# Reading a nanobody interface: mutants against an anti-sigma factor antagonist

The target is an anti-sigma factor antagonist from the bacterium Amycolatopsis. The site of interest is a mostly helical surface with adjoining loops, where hydrophobic side chains lie beside polar and charged ones.

Target sequence: MTPQPPVPHPGSLSLSTHWPEPDVVVLSVAGDLDMLTSPQLSESLQKLLERSPRRIVVDLTKVDFLGSAGLAALVTAHERVESRESLRIVASARETQRAFQMTGLDELLALYPTAEAALADG

The binder is a 114-residue nanobody, which starts as: QVQLQESGGGLVQAGGSLRLSCAASGSVSRLNPMGWYRQAPGKQREFVAISSSRLTKYAGSVKGRFTISRDNAKNTVYLQMNSLEPEDTAVYYCNVWKEVAQYWGQGTQVTVSA

A model of the two together, with the target as the first chain:
């Protein structure tokens, strides 16, 4: 497992991975998820899914803006996992939670208030 | 690359029923969730229903009255709307979630008279 440092730039997205267990990965997302940046998230999720981890946790705690393109990337990844619980999304900020609520995705996707909750067994 | 066409809207009395259809063209499969949203004049667009490969969900205001269904052979999603109320009056939009985008239809008007 090779962690990658975030790469900052103006109006950008930073992605990093951490493997707390050999088959559990946390993808930490920082910055903006808009039409220009969300393809990076989608590509990262695709690569993680190809390794067939038992669990992917997408941590949105440091996301400043979550647009429709970012939501679509998460929906696309959701359709590729074995079970709803295999893709866990950390949405702690109110603005982030509202984006899921306005689209109805808060019922479809497995949302957790903290990374600790998303990593808990069960 | 994806085009959506809604149909089936119209004028109906309260208590009546309508069935909306949304046909998708282009590269869409059963693994692309499709949904229904609506917008009344002067209000923001709101969620109505969504169908994914694993489950369906409804807004609380329409649960028990509306049913989303899908015909994958025709790439078409339906919204059966029963027990319609004047508050259901809106333009109804279909969408599909694909890759990093949402694609939207042009909408179909539903008007429920008292």
């Amino acid at each position: 497992m090779t962690p990658q440092p975030p790469v900052p730039h103006p109006g950008s997205l930073s992605l990093s991975t951490h493997w707390p267990e050999p088959d559990v990965v946390v993808l930490s997302v920082a910055g903006d998820l808009d039409m220009l940046t969300s393809p990076q998230l989608s590509e990262s999720l695709q690569k993680l899914l190809e390794r067939s981890p038992r669990r992917i946790v997408v941590d949105l705690t440091k996301v400043d803006f979550l647009g429709s393109a970012g939501l679509a990337a998460l929906v696309t990844a959701h359709e590729r996992v074995e079970s709803r619980e295999s893709l866990r999304i950390v949405a702690s900020a109110r603005e982030t939670q509202r984006a899921f609520q306005m689209t109805g995705l808060d019922e479809l996707l497995a949302l957790y208030p903290t990374a600790e909750a998303a990593l808990a067994d069960g | 690359q994806v085009q959506l066409q809604e149909s089936g809207g119209g004028l109906v009395q309260a208590g009546g029923s309508l069935r909306l259809s949304c046909a998708a063209s282009g590269s869409v499969s059963r693994l692309n969730p499709m949904g229904w949203y609506r917008q009344a004049p002067g209000k923001q667009r709101e969620f109505v229903a969504i169908s994914s490969s694993r489950l369906t969900k409804y807004a609380g205001s329409v649960k028990g009255r509306f049913t989303i269904s899908r015909d994958n052979a025709k790439n078409t999603v339906y919204l059966q709307m029963n027990s319609l109320e004047p508050e259901d009056t809106a333009v109804y939009y279909c969408n599909v979630w694909k890759e990093v985008a949402q694609y939207w239809g042009q909408g179909t008007q539903v008007t429920v008279s008292a």

Numbering runs sequentially along each chain and follows no antibody scheme. None of these binders has been made or tested; all structures and binding effects are predictions.

At the start, the binder's CDR1 and CDR2 loops meet the target around Glu79, CDR3 lies along the target helix from Leu71 to Thr76, and the framework reaches target Thr103. Each mutant is built on and compared with the template, meaning the best design so far.

## 1. S53L

With S53L, predicted affinity falls far below the template's. Binder Ser53, in CDR2, hydrogen-bonds to target Glu79 through both its backbone and its hydroxyl, whereas the leucine mutant cannot be placed reliably on the target. Leucine has no hydroxyl and would bring a greasy group up to a carboxylate, a likely cause of the loss. Ser53 stays.

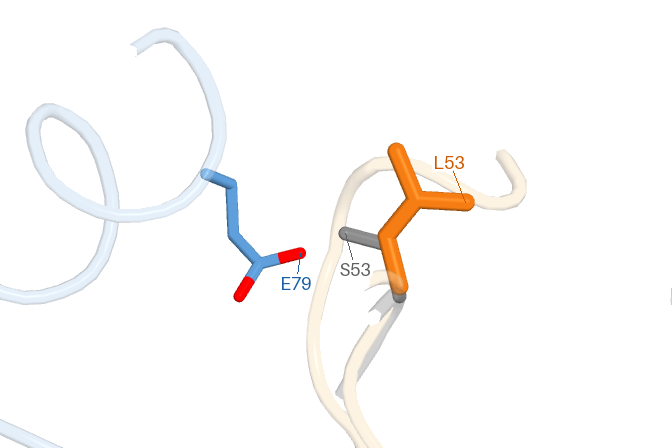
S53L beside target Glu79, with the old side chain in gray, the new one in orange and the target in blue. Dashes in these pictures mark polar contacts in a single prediction; a bond that most other predictions lack is treated as absent in the text.

## 2. P33L

The mutation here is P33L, and the result is predicted to be a looser binder than the template. Binder Pro33, in CDR1, rests against target Val75 and Glu79. Leucine keeps Val75 but trades Glu79 for target Leu108, and binder Ser53 loses its backbone hydrogen bond to Glu79. The extra bulk seems to buy a hydrophobic contact at the expense of a more useful polar one. The template is unchanged.

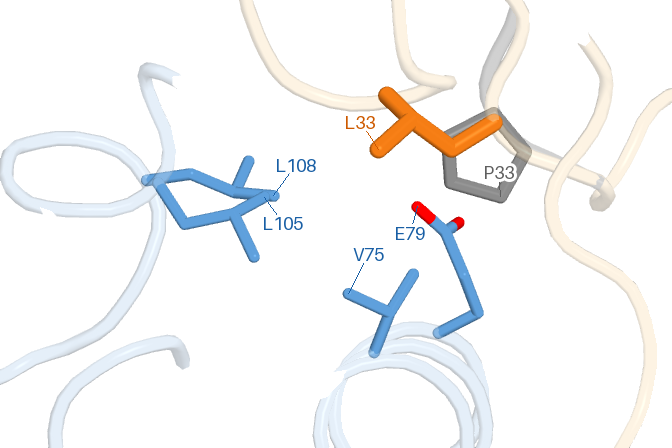
P33L with target Val75, Glu79, Leu105 and Leu108.

## 3. K57Q/V100G

If the binder takes on K57Q/V100G, its engagement with the target is expected to be severely impaired. In the template, CDR2 Lys57 lies against target Glu107, and CDR3 Val100 covers target Ser38, Pro39 and Ala73. The mutant has no dependable binding geometry. Glutamine removes a positive charge near an acid, while glycine removes hydrophobic surface and loosens the loop. Either could be responsible, and neither is kept.

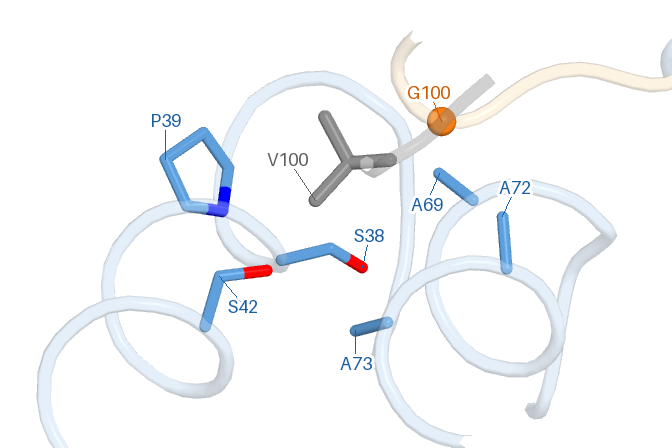
V100G with target residues including Ser38, Pro39 and Ala73.

## 4. P33G/E99D

For P33G/E99D, computed affinity is greatly diminished. Binder Pro33 normally meets target Val75 and Glu79, and the backbone of CDR3 Glu99 hydrogen-bonds to target Ala73 and Thr76. The mutant's placement is too uncertain to show what survives. Glycine may make CDR1 too flexible, or the shorter aspartate may alter the shape of CDR3. Both are dropped.

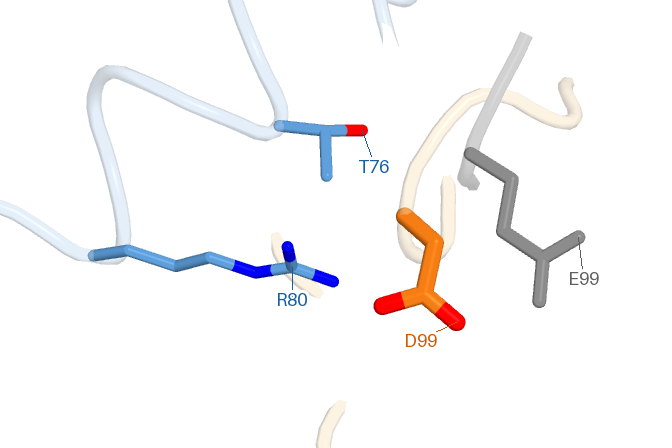
E99D near target Thr76 and Arg80, with the mutant laid onto the template's pose.

## 5. L55F

Next comes L55F, which is modelled as a much looser binder than the template. Binder Leu55, in CDR2, contacts target Leu108. Phenylalanine keeps that partner and adds target His78 and Arg84, but the binder shifts on the target. The ring probably fits only by displacing the rest of the interface, so additional contacts need not mean a better fit. Leu55 stays.

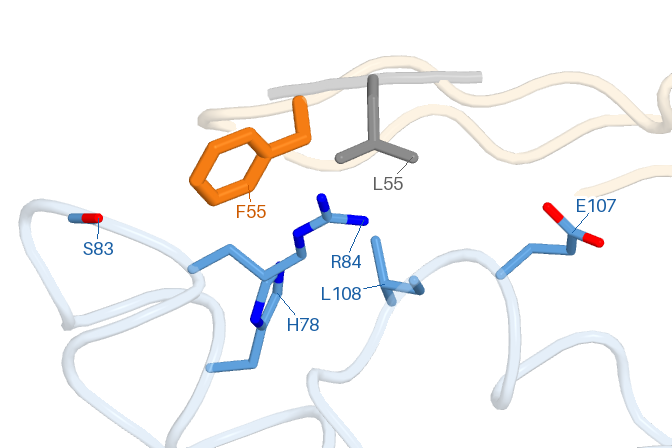
L55F among target His78, Ser83, Arg84, Glu107 and Leu108.

## 6. A101V

If A101V is introduced, engagement is predicted to weaken. Binder residue 101, in CDR3, only grazes target Ala72 as either alanine or valine, so the contacts do not explain the result. Valine branches close to the backbone, which might disfavor the loop's bound shape. The mutation is discarded.

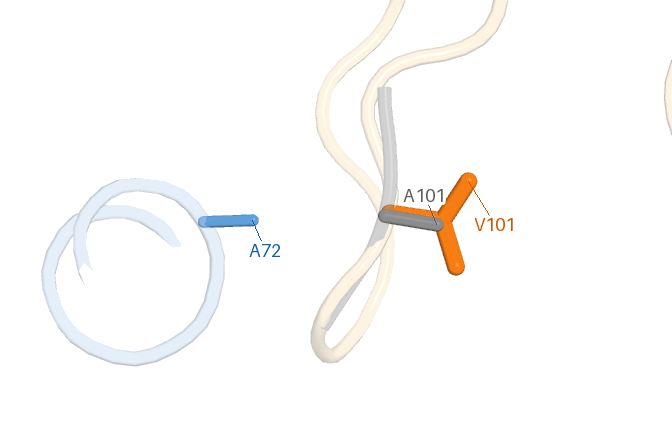
A101V beside target Ala72.

## 7. Q102I

With Q102I, predicted affinity improves over the template. Binder Gln102, in CDR3, brushes target Ser68, and isoleucine lightly touches both Ser68 and Ala72. Elsewhere, binder Arg54 gains contact with target Glu82, while binder Trp97 loses target Thr103. A nonpolar side chain may suit this edge of the site, although such faint contacts leave room for an indirect effect. This mutant becomes the template.

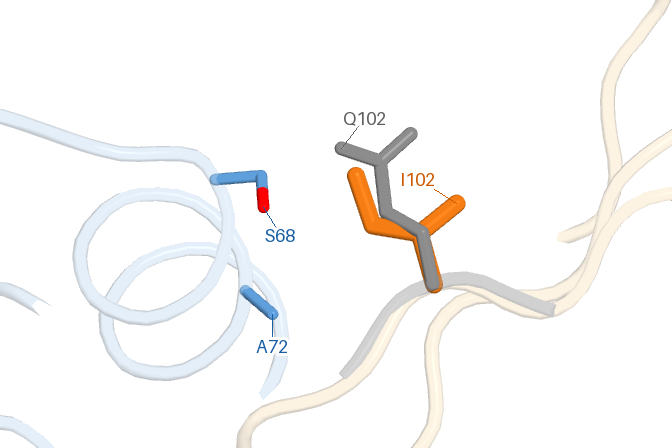
Q102I with target Ser68 and Ala72.

## 8. W97Y/E99G

The pair under evaluation is W97Y/E99G, and it yields a far looser predicted binder. In CDR3, binder Trp97 covers a hydrophobic patch of target Leu71, Ala72, Val75 and Leu105, of which tyrosine reaches only Ala72 and Val75. Binder Gly99 keeps the backbone hydrogen bond to target Thr76. Poorer coverage, a hydroxyl in nonpolar surroundings or a floppier loop could each contribute. Neither mutation is carried forward.

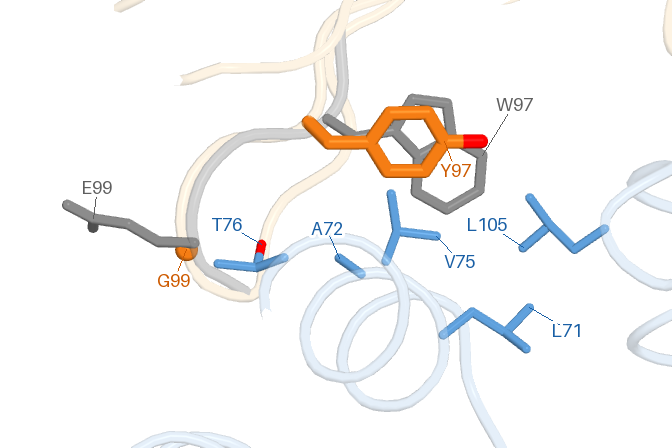
W97Y/E99G with target Leu71, Ala72, Val75, Thr76 and Leu105.

## 9. I50V/S52N

Should the binder acquire I50V/S52N, its engagement is expected to suffer badly. In CDR2, Ile50 skims target Leu105 and Leu108, and valine retains only the latter. Binder Asn52 hydrogen-bonds to target Glu79, as serine does, and also presses against it. However, binder Ser53 loses its hydrogen bonds to Glu79, and binder Arg54 loses its bond to the backbone of target Glu82. Disruption of this network plausibly explains the result, whichever mutation causes it. The template stands.

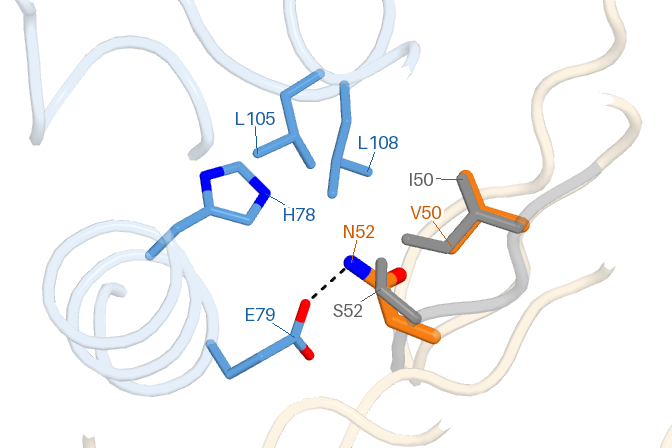
I50V/S52N with target His78, Glu79, Leu105 and Leu108.

## 10. W97L/I102L

For W97L/I102L, modelled affinity drops steeply. The template's Trp97 spans the hydrophobic patch around target Val75, and its Ile102 lies lightly by target Ser68 and Ala72. No trustworthy arrangement emerges for the mutant. Leucine may be too small to replace a broad aromatic ring, but a cost from I102L cannot be excluded. Both mutations are set aside.

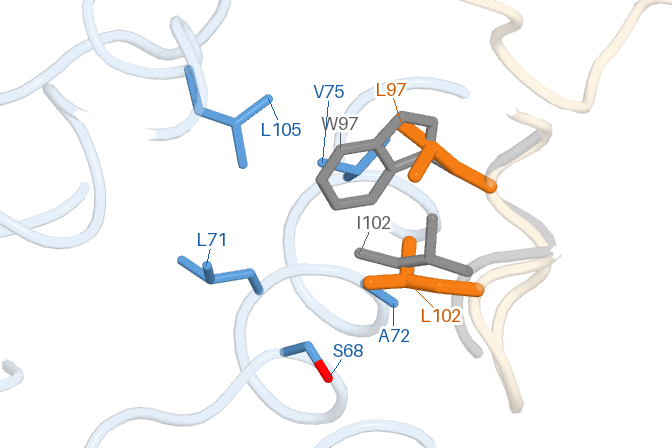
W97L/I102L laid onto the template's pose, with target Ser68, Leu71, Ala72, Val75 and Leu105.

## 11. S52K/S53D

This mutant carries S52K/S53D and is predicted to bind far more loosely than the template. Both binder serines hydrogen-bond to target Glu79, and once they are replaced the binder's position becomes uncertain. Lysine might seem a natural partner for glutamate, but it may be too long for this space, and aspartate would set one negative charge against another. The serines stay.

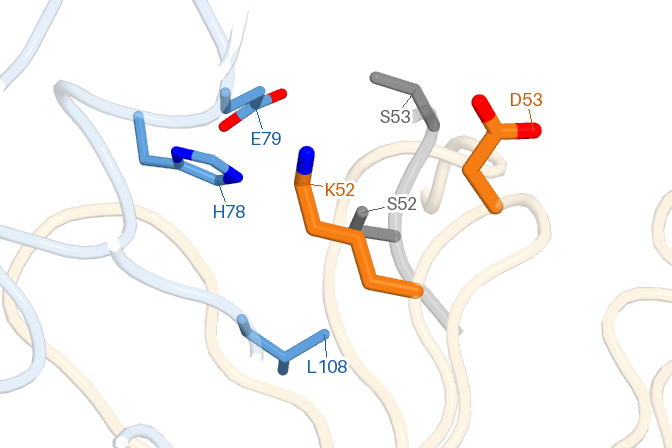
S52K/S53D with target His78, Glu79 and Leu108.

## 12. R54E

If the binder takes on R54E, its predicted engagement is greatly impaired. Binder Arg54, in CDR2, hydrogen-bonds to the backbone of target His78, Glu79, Val81 and Glu82, where a helix gives way to a loop. Glutamate makes only glancing contact with target Val81 through Arg84.

The end of a helix exposes carbonyl oxygens, to which arginine can donate hydrogen bonds. Glutamate cannot, and the nearby target acids probably repel it as well. Arg54 is retained.

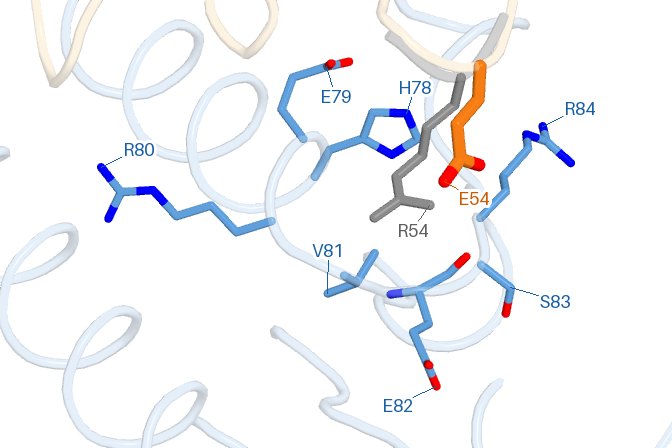
R54E beside the target stretch from His78 to Arg84.

## 13. L31G/I50V

With L31G/I50V, computed affinity is much lower than the template's. Binder residue 31, in CDR1, just reaches target Glu79 before and after. Shortening binder Ile50 removes its light contacts with target Leu105 and Leu108. These small changes hardly explain so large a loss. I50V also appears in mutant 9, which makes it a suspect, but glycine could equally unsettle CDR1. Neither is kept.

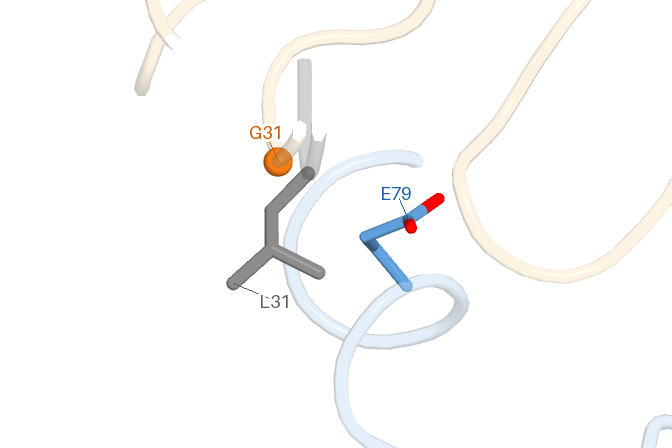
L31G near target Glu79.

## 14. S52R

Here S52R is evaluated, and the resulting binder is expected to be far looser. The hydroxyl of binder Ser52, which bonds to target Glu79, is gone, and the mutant finds no convincing position. Together with the asparagine and lysine double mutants, this suggests that position 52 has little spare room, even for a complementary charge. Ser52 stays.

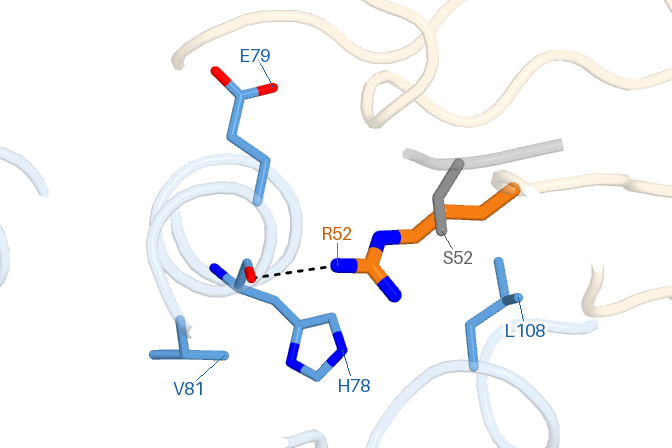
S52R with target His78, Glu79, Val81 and Leu108.

## 15. A101K

If the binder receives A101K, its engagement is predicted to be roughly preserved. Lysine, like alanine, makes only marginal contact with target Ala72, and binder Arg54 ceases to lean on target Glu82. Since a long side chain is tolerated, size alone is unlikely to explain the earlier valine result. With no clear gain, the template is unchanged.

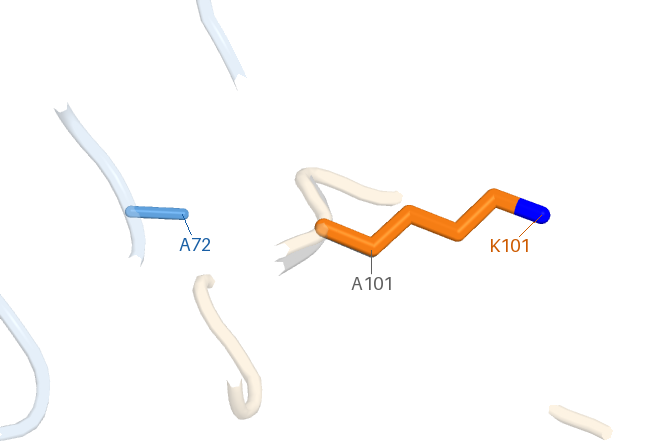
A101K beside target Ala72.

## 16. P33A

For P33A, predicted affinity rises above the template's. Binder Ala33 touches target Val75 and Glu79 more lightly than proline does. Binder Ser52 switches its hydrogen bond from target Glu79 to His78, and binder Trp97 regains target Thr103.

Alanine may let its neighbors settle where leucine crowds them. Unlike proline, it also has a backbone NH available for hydrogen bonding. Glycine has one too, but is more flexible and appears only alongside E99D. P33A joins Q102I in the template.

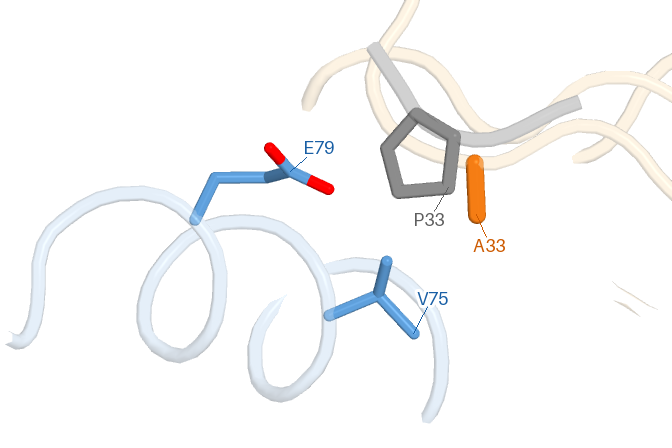
P33A with target Val75 and Glu79.

## 17. T56E/A101S

The mutations are T56E/A101S, and together they give a tighter predicted binder than the template. Binder residue 56, in CDR2, has no persistent target contact in either form, and Ser101 grazes target Ala72 just as alanine does. Binder Lys57 gains contact with target Leu108 but also approaches the like-charged target Arg84, while binder Trp97 loses target Thr103. These mixed changes do not clearly explain the gain, and neither mutation can be credited alone. Both enter the template.

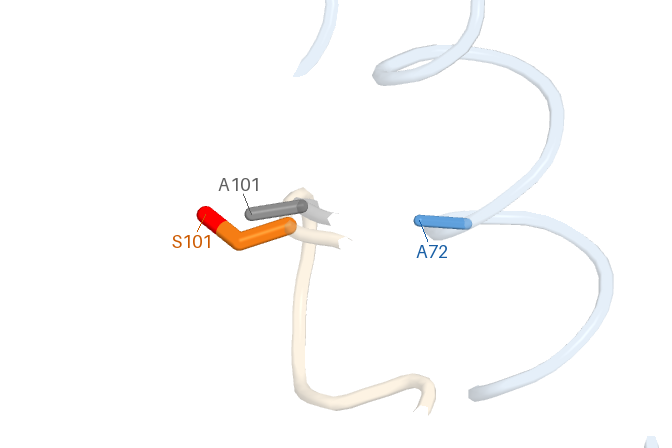
A101S beside target Ala72.

## 18. W97F

If the binder takes on W97F, its engagement is expected to stay about the same. Phenylalanine keeps target Ala72, Val75 and Leu105 but gives up Leu71, and binder Glu99 loses its backbone bond to target Ala73. In possible compensation, binder Asn32 hydrogen-bonds to target Thr76 and contacts target Glu79, while binder Ser52 meets target Leu108. A nonpolar aromatic ring thus appears sufficient here. The template keeps Trp97.

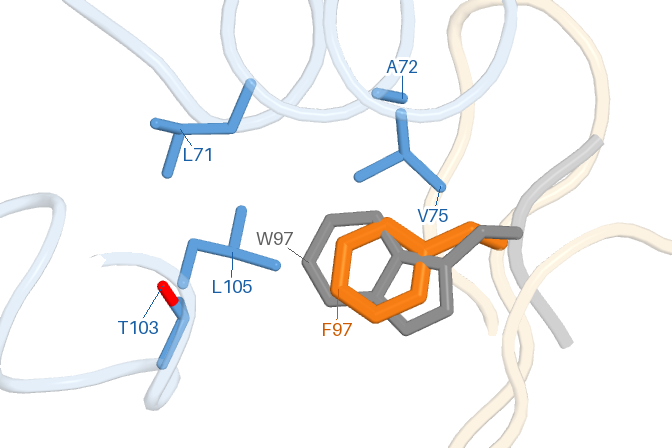
W97F with target Leu71, Ala72, Val75, Thr103 and Leu105.

## The resulting design

The best design is mutant 17, which carries P33A/T56E/A101S/Q102I. It is predicted to bind far better than the starting nanobody, and its interface is modelled with confidence.

Final sequence: QVQLQESGGGLVQAGGSLRLSCAASGSVSRLNAMGWYRQAPGKQREFVAISSSRLEKYAGSVKGRFTISRDNAKNTVYLQMNSLEPEDTAVYYCNVWKEVSIYWGQGTQVTVSA

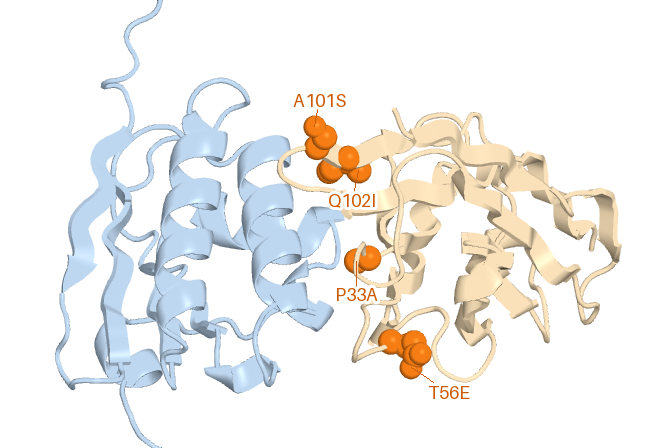
The whole final complex, with the target in pale blue, the binder in pale orange and the side chains that differ from the start as orange spheres.

## What this target wants from a binder

The predictions favor closely fitted hydrogen-bonding groups around target His78, Glu79 and Val81. In the final binder, Ser52 bonds to His78, Ser53 and the Ala33 backbone bond to Glu79, and Arg54 engages the target backbone at the helix end. This region appears to need small residues at binder positions 33, 52 and 53, and a long, positive donor at 54.

They also favor hydrophobic cover of a suitable size. Tryptophan or phenylalanine at binder position 97 serves the patch around target Val75 and Leu105, while binder Ile50 and Leu55 meet target Leu108. Binder Val100 covers target Pro39 and Ala73, the binder's Glu99 backbone bonds to target Ala73 and Thr76, and binder Lys57 lies against target Glu107, though none of these last three is mutated alone. Framework Tyr37 and Phe47 contact target Thr103 and are never varied.

The changes to avoid, according to the predictions, are added bulk at binder positions 33, 52, 53 and 55, an acid at 54, and valine at 101. Every mutant that introduces a loop glycine also fares much worse, although each carries a second mutation. The predicted gains come from modest changes beside the main contacts, with the CDR2 hydrogen-bonding residues and the CDR3 aromatic ring left in place.